Interviewer: The target is the endoribonuclease YbeY from Streptococcus mutans serotype c: MYIEMIDETNQVSEEIKNQTLDILEFAAQKTGKEDKEMAVTFVTNERSHELNLKYRDTNRPTDVISLEYKPESSLSFDEEDLADDPDLAEVLTEFDAYIGELFISVDKAREQAQEYGHSFEREMGFLAVHGFLHINGYDHYTPQEEKEMFSLQEEILDAYGLKR

The starting binder is a nanobody, numbered sequentially rather than by an antibody scheme: EVQLVESGGGVVQPGRSLRLSCAASGFTFKWYVMHWVRQAPGKGLEWIGNIYLGGNTKYNPSLKSLVTISRDDSTNTLYLQMNSLRAEDTAIYYCAREGEGYGGSEDPDYLDSWGKGTLVTVSS

Folding the sequences together gives this model.
């Protein structure tokens, strides 16, 4: 998986950036997304507030914002068209690779780590996985969806020794 | 087929250090939690510790000051560094792979693949 990582805060250590990359790479393997691309941006609460208002119409900061990216134009080609134009097939493959982006509030992660009695590393790992699953269509609107999503989150975090 | 091959065992004097290696093949090493376990003569299995994806480690509290586990995902190799070796550290040392699944440490198949072990003898 290709992950573009941007730290707007200049407060995230290389260790945490590498942990985030590793965890998301494993999450992609567990969910069949190894060939996809995404972005992760670390932000302040002020920036999280702006983004949450802009994209979610919610006037407060939040811990992670997940934006699923879908092409605005859905070009549909049958197998004959793709077989006749290998350049078109390559362009469509690259176009479909990008799945979305995460905005993780470093300030909110620190607050939640202190509140819950967890390490900062654990909270950052949790928010990355949680946001990744949301981009990939996992939700927790029903008790059944919540159980499935959190079970997968716990499996991924356990593999990294970041269990609650 | 999954293979785990330990090396680096032998006879060593008390107070010395020793590094064991475990060469892994037949699976994607970087996606598995790996363990070290030992068995002293006439005794049961003793868990030494594990190493998670990303390099976090957990140790048997009785051994934590004497051992260090590391991994090199680029060479598919697991390591055990042992320091200040004592006669009671004489054992067969095994590397093992943690299985995929939600059963945890209580699952009978928790460690689903084992090496044949390497003998370490601490003797003056």
């Amino acid at each position: 998986m290709y992950i573009e990582m941007i730290d707007e805060t200049n407060q995230v250590s290389e260790e945490i950036k590498n942990q985030t990359l590793d965890i998301l790479e494993f999450a992609a393997q567990k969910t069949g997304k190894e060939d996809k691309e995404m972005a992760v941006t670390f932000v302040t609460n002020e920036r999280s507030h702006e983004l949450n208002l802009k994209y979610r119409d919610t006037n407060r900061p939040t811990d992670v914002i997940s934006l699923e990216y879908k092409p605005e134009s859905s070009l549909s080609f049958d197998e004959e068209d793709l077989a006749d134009d290998p350049d078109l097939a390559e362009v469509l493959t690259e176009f479909d690779a990008y799945i979305g982006e995460l905005f993780i509030s470093v300030d909110k992660a620190r607050e939640q780590a202190q509140e819950y009695g967890h390490s900062f590393e654990r909270e950052m790992g949790f928010l990355a996985v949680h946001g990744f699953l949301h981009i990939n269509g996992y939700d927790h609107y029903t008790p059944q969806e919540e159980k499935e999503m959190f079970s997968l989150q716990e499996e991924i975090l356990d593999a990294y020794g970041l269990k609650r | 087929e999954v293979q785990l091959v330990e090396s680096g065992g032998g006879v060593v004097q008390p107070g010395r250090s020793l590094r064991l290696s475990c060469a892994a093949s037949g699976f994607t090493f970087k996606w598995y939690v790996m363990h070290w376990v030992r068995q002293a003569p006439g005794k049961g299995l003793e868990w030494i510790g594990n190493i998670y994806l990303g390099g976090n480690t957990k140790y048997n509290p009785s051994l934590k000051s004497l051992v260090t586990i590391s991994r090199d995902d680029s060479t598919n190799t697991l390591y055990l560094q042992m320091n200040s070796l004592r006669a009671e550290d004489t054992a067969i040392y095994y590397c093992a792979r943690e299985g995929e699944g939600y059963g945890g440490s209580e699952d009978p198949d928790y460690l689903d693949s084992w090496g044949k072990g390497t003998l370490v003898t601490v003797s003056s």

Where does it sit?

Designer: Against two helical stretches of the target and an adjoining loop. The binder's Trp31, in CDR1, lies against target Glu25, Phe26 and Gln29. Its Val33, Tyr52, Leu53 and Asn56 gather around target Ala159, Tyr160 and Gly161, while CDR3 reaches target Glu155. All structures and binding effects here are computed predictions, not experimental measurements.

Interviewer: True or false: mutating the binder's Tyr102 to Gly costs some binding.

Designer: False; predicted binding improves, and this becomes the working design. The CDR3 tyrosine rests against target Glu155, whereas glycine makes no lasting contact. Losing a contact doesn't explain a gain, though the loop may settle more easily without the ring.

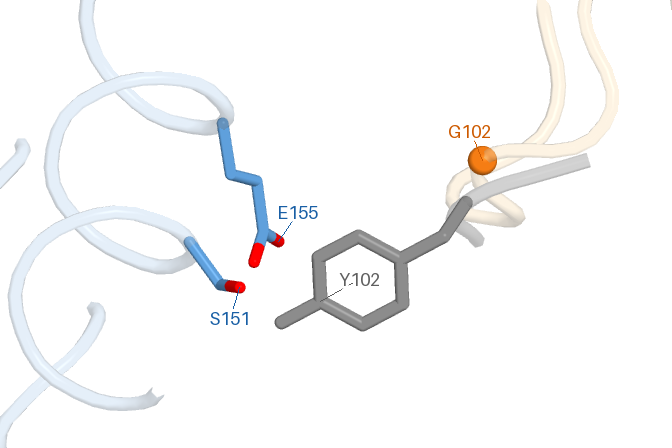
Tyr102 to Gly near target Ser151 and Glu155, with the old side chain gray, the new residue orange and the target blue. Only one of the repeated predictions is pictured each time, with dashes for its possible hydrogen bonds; the description keeps to bonds found in a majority of the models.

Interviewer: Would ordering Gly103 to Tyr with Glu106 to Asp give me a better binder?

Designer: No, a far worse one is predicted. Neither CDR3 residue holds the target steadily beforehand, and afterwards the nanobody cannot be placed reliably. This candidate can't tell us which mutation is responsible.

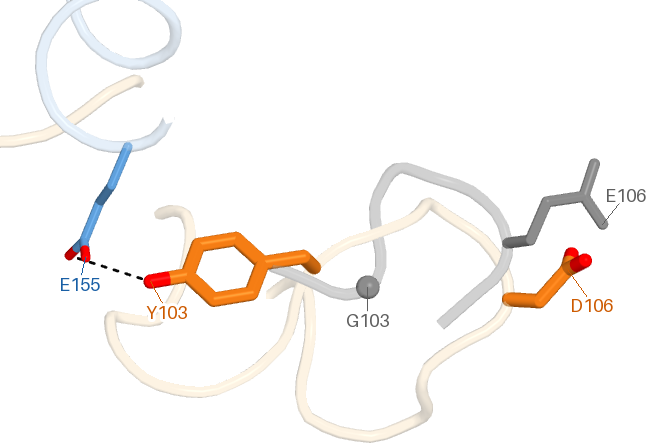
Gly103 to Tyr and Glu106 to Asp, with target Glu155.

Interviewer: Estimate whether Leu53 to Tyr with Asn56 to Met improves, impairs or maintains binding.

Designer: It likely impairs binding severely in the model. In CDR2, Leu53 nestles against target Phe26, Ala159 and Tyr160, with a backbone hydrogen bond to Ala159, and Asn56 hydrogen-bonds to Tyr160's backbone. With both replaced, no dependable arrangement emerges.

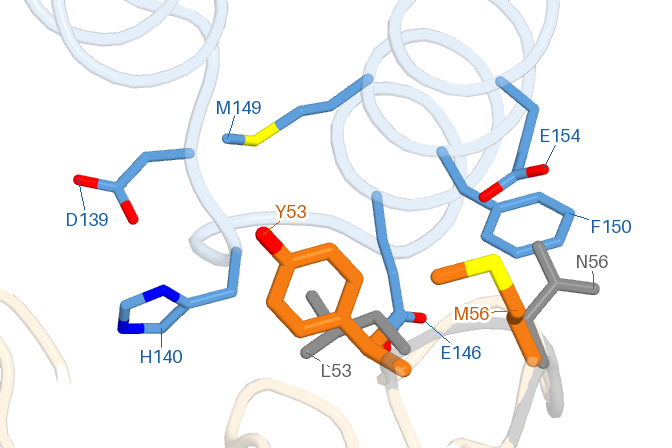
Leu53 to Tyr and Asn56 to Met, with the old binder overlaid on the new pose, near target residues including His140, Met149 and Phe150.

Interviewer: Is complex formation favoured or disfavoured by Asn56 to Ala?

Designer: Disfavoured, by prediction. Alanine only grazes target Tyr160 and has no amide to bond with its backbone, which suggests that hydrogen bond is useful. Asn56 stays.

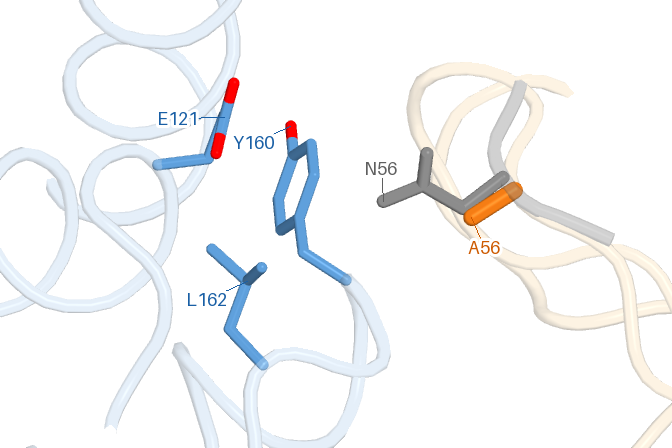
Asn56 to Ala, with target Glu121, Tyr160 and Leu162.

Interviewer: True or false: Tyr52 to Phe weakens binding.

Designer: False; computed binding is about the same, so the working design keeps tyrosine. Phenylalanine still covers target Ala159, Tyr160 and Gly161 and adds Asp158, while elsewhere a salt bridge from binder Lys30 to target Glu25 disappears. The hydroxyl on this CDR2 ring seems dispensable.

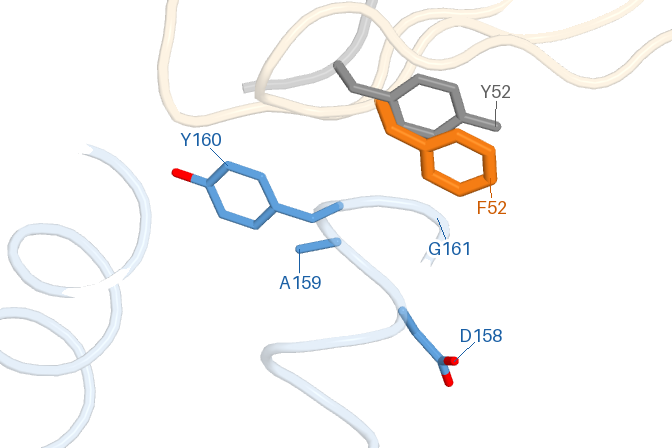
Tyr52 to Phe, with target Asp158 through Gly161.

Interviewer: Would Leu53 to Pro give me a better binder than I have now?

Designer: No, the prediction is far worse, with no trustworthy placement. Proline restricts the backbone and lacks an amide hydrogen, so it may disrupt both the bond to target Ala159 and the hydrophobic fit against Phe26 and Tyr160.

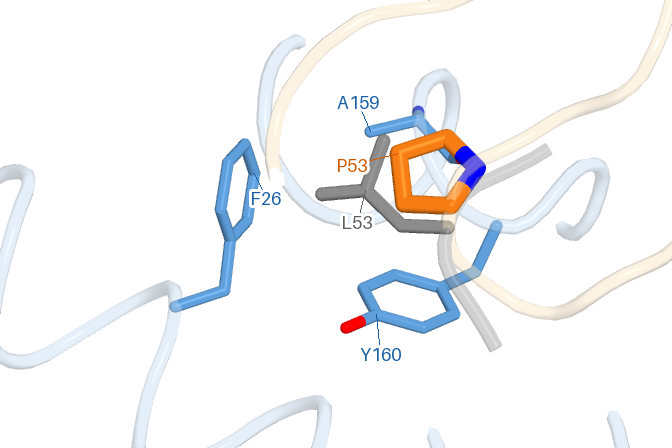
Leu53 to Pro, with target Phe26, Ala159 and Tyr160.

Interviewer: What is your estimate for Gly103 to Tyr alone?

Designer: It is expected to impair binding. Glycine has no stable contact to lose, yet with tyrosine the binder's position becomes uncertain. Perhaps CDR3 needs a small or flexible residue here. The earlier pair fares worse still, hinting that Glu106 to Asp adds harm.

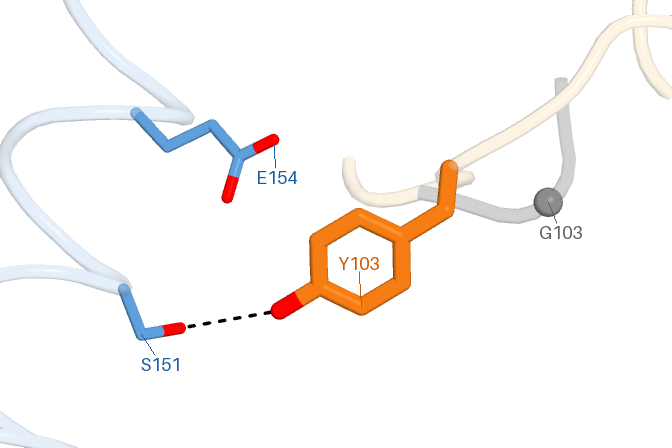
Gly103 to Tyr, with target Ser151 and Glu154.

Interviewer: Does Val33 to Ile favour or disfavour the complex?

Designer: It slightly favours it in the model, and joins the working design. Both side chains reach from CDR1 to target Ala159. Isoleucine's extra carbon may fill the space beside that small residue a little more snugly.

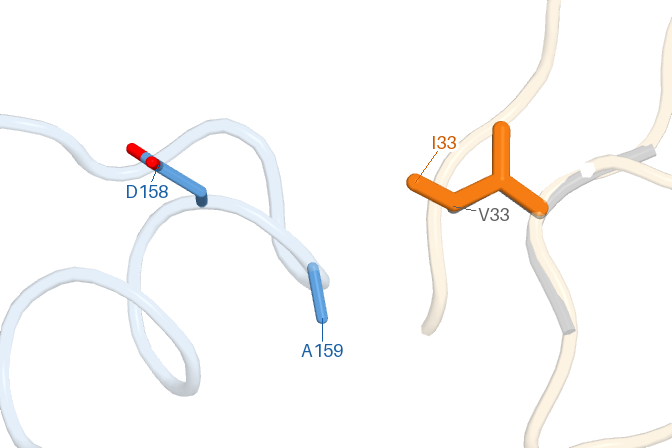
Val33 to Ile, with target Asp158 and Ala159.

Interviewer: True or false: Tyr52 to Leu sacrifices binding.

Designer: True, and the predicted loss is large. Tyrosine spans target Ala159 to Gly161, but leucine yields no convincing complex. Since phenylalanine is tolerated, I infer that this stretch suits a flat aromatic ring, and hydrophobicity alone is insufficient.

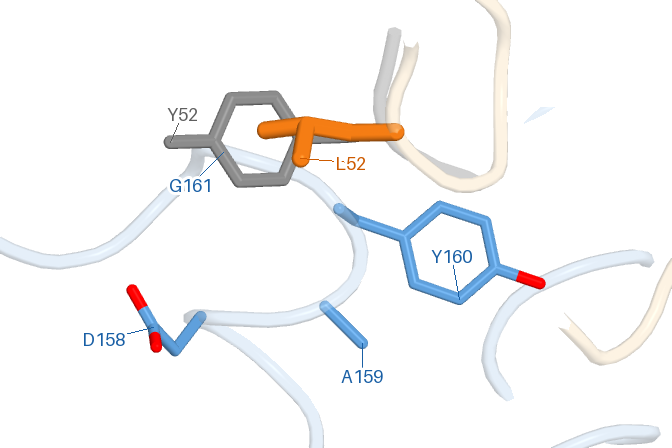
Tyr52 to Leu, with target Asp158 through Gly161.

Interviewer: Would I get a better binder by ordering Leu53 to Tyr by itself?

Designer: No, a much worse one, computationally. Leucine's fit against target Phe26, Ala159 and Tyr160 gives way to an unreliable placement, even with Asn56 intact. The ring is probably too bulky for that space.

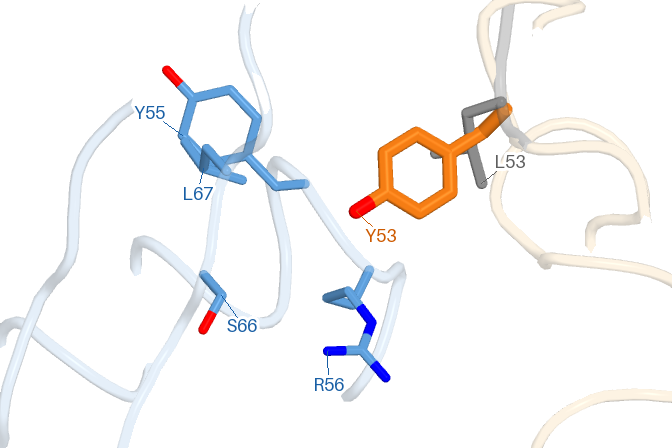
Leu53 to Tyr, with the old binder overlaid on the new pose, near target Tyr55, Arg56, Ser66 and Leu67.

Interviewer: Does Lys30 to Arg with Leu111 to Phe improve, impair or maintain binding?

Designer: It is predicted to improve binding, and both mutations carry forward. In CDR1, lysine pairs with target Glu25, while arginine's broad charged group bridges Asp22 as well. Position 111 in CDR3 has no persistent contact either way, and binder Trp31 lets go of target Gln29. Arginine is the tempting explanation, but neither mutation is tested alone.

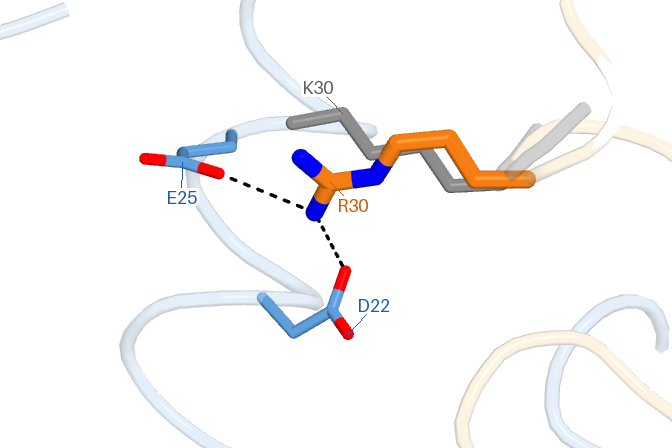
Lys30 to Arg, with target Asp22 and Glu25.

Interviewer: On this working design, is the complex favoured or disfavoured by Gly103 to Tyr with Glu106 to Asp?

Designer: Strongly disfavoured, the prediction says. Gly103 now brushes target Asp158 and Lys163, but tyrosine keeps no steady contact, nor does either residue at 106. Binder Trp31 trades target Glu25 for Gln29, suggesting that the disturbance spreads beyond CDR3.

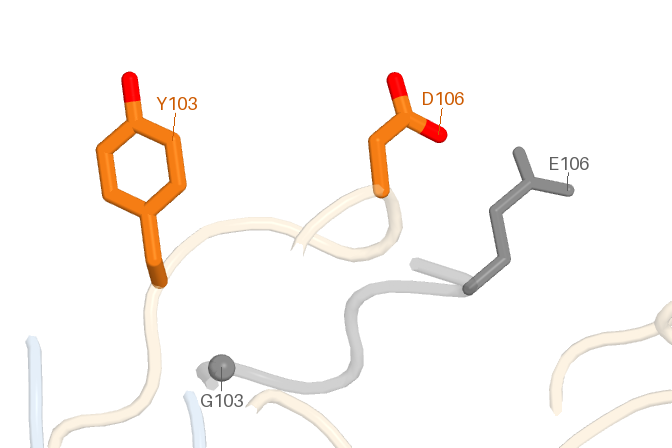
Gly103 to Tyr and Glu106 to Asp, with the old binder overlaid on the new pose.

Interviewer: True or false: Leu53 to Ile costs binding.

Designer: True, modelled binding drops, so leucine stays. Isoleucine keeps the same neighbours and backbone bond, and Trp31 regains target Gln29, but Arg30 loses its salt bridges to target Asp22 and Glu25. Branching nearer the backbone may shift how the nanobody sits.

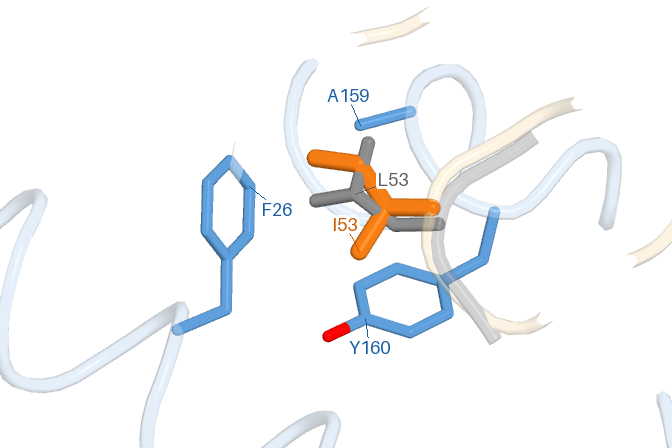
Leu53 to Ile, with target Phe26, Ala159 and Tyr160.

Interviewer: Would ordering Tyr110 to Asp give me a better binder?

Designer: Yes, a better one is predicted, and the mutation is kept. Neither residue at this CDR3 position engages the target consistently, so the contacts don't explain the gain.

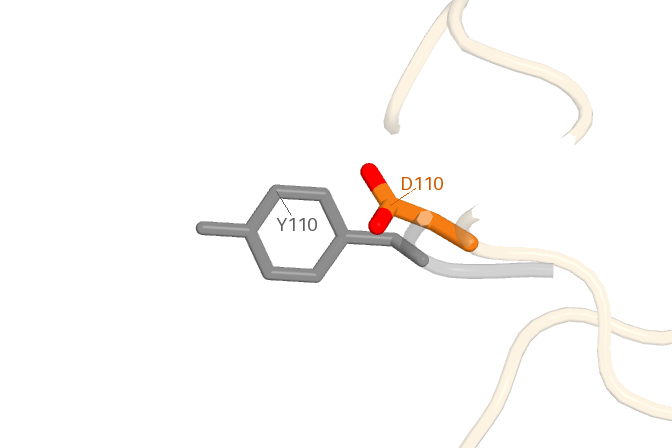
Tyr110 to Asp, with no target residue close enough to draw.

Interviewer: Which candidate comes out best overall?

Designer: That one, combining Lys30 to Arg, Val33 to Ile, Tyr102 to Gly, Tyr110 to Asp and Leu111 to Phe. It has a confidently modelled interface and far better predicted binding than the start: EVQLVESGGGVVQPGRSLRLSCAASGFTFRWYIMHWVRQAPGKGLEWIGNIYLGGNTKYNPSLKSLVTISRDDSTNTLYLQMNSLRAEDTAIYYCAREGEGGGGSEDPDDFDSWGKGTLVTVSS

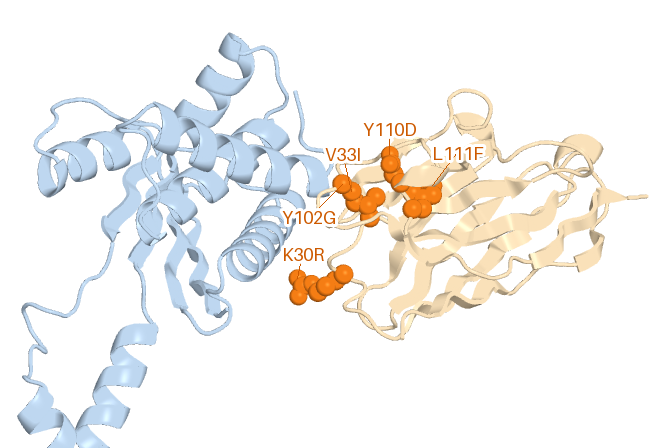
The final complex, with the target pale blue, the binder pale orange and the changed side chains as orange spheres.

Interviewer: What does this target want from a binder?

Designer: The predictions favour a close fit around target Phe26 and Ala159 to Gly161. On the binder, that means an aromatic ring at 52, leucine with its backbone bond at 53, asparagine's amide at 56 and, marginally, isoleucine at 33. Alongside, Trp31 covers target Glu25 and Phe26, and Arg30, adopted together with Phe111, meets the target's acidic Asp22 and Glu25.

In CDR3 they favour aspartate at 110 and glycine at 102 and 103, with Gly103 making a backbone hydrogen bond to target Lys163 in the final design. They argue against tyrosine at 103, leucine at 52, alanine at 56, and tyrosine, proline or even isoleucine at 53.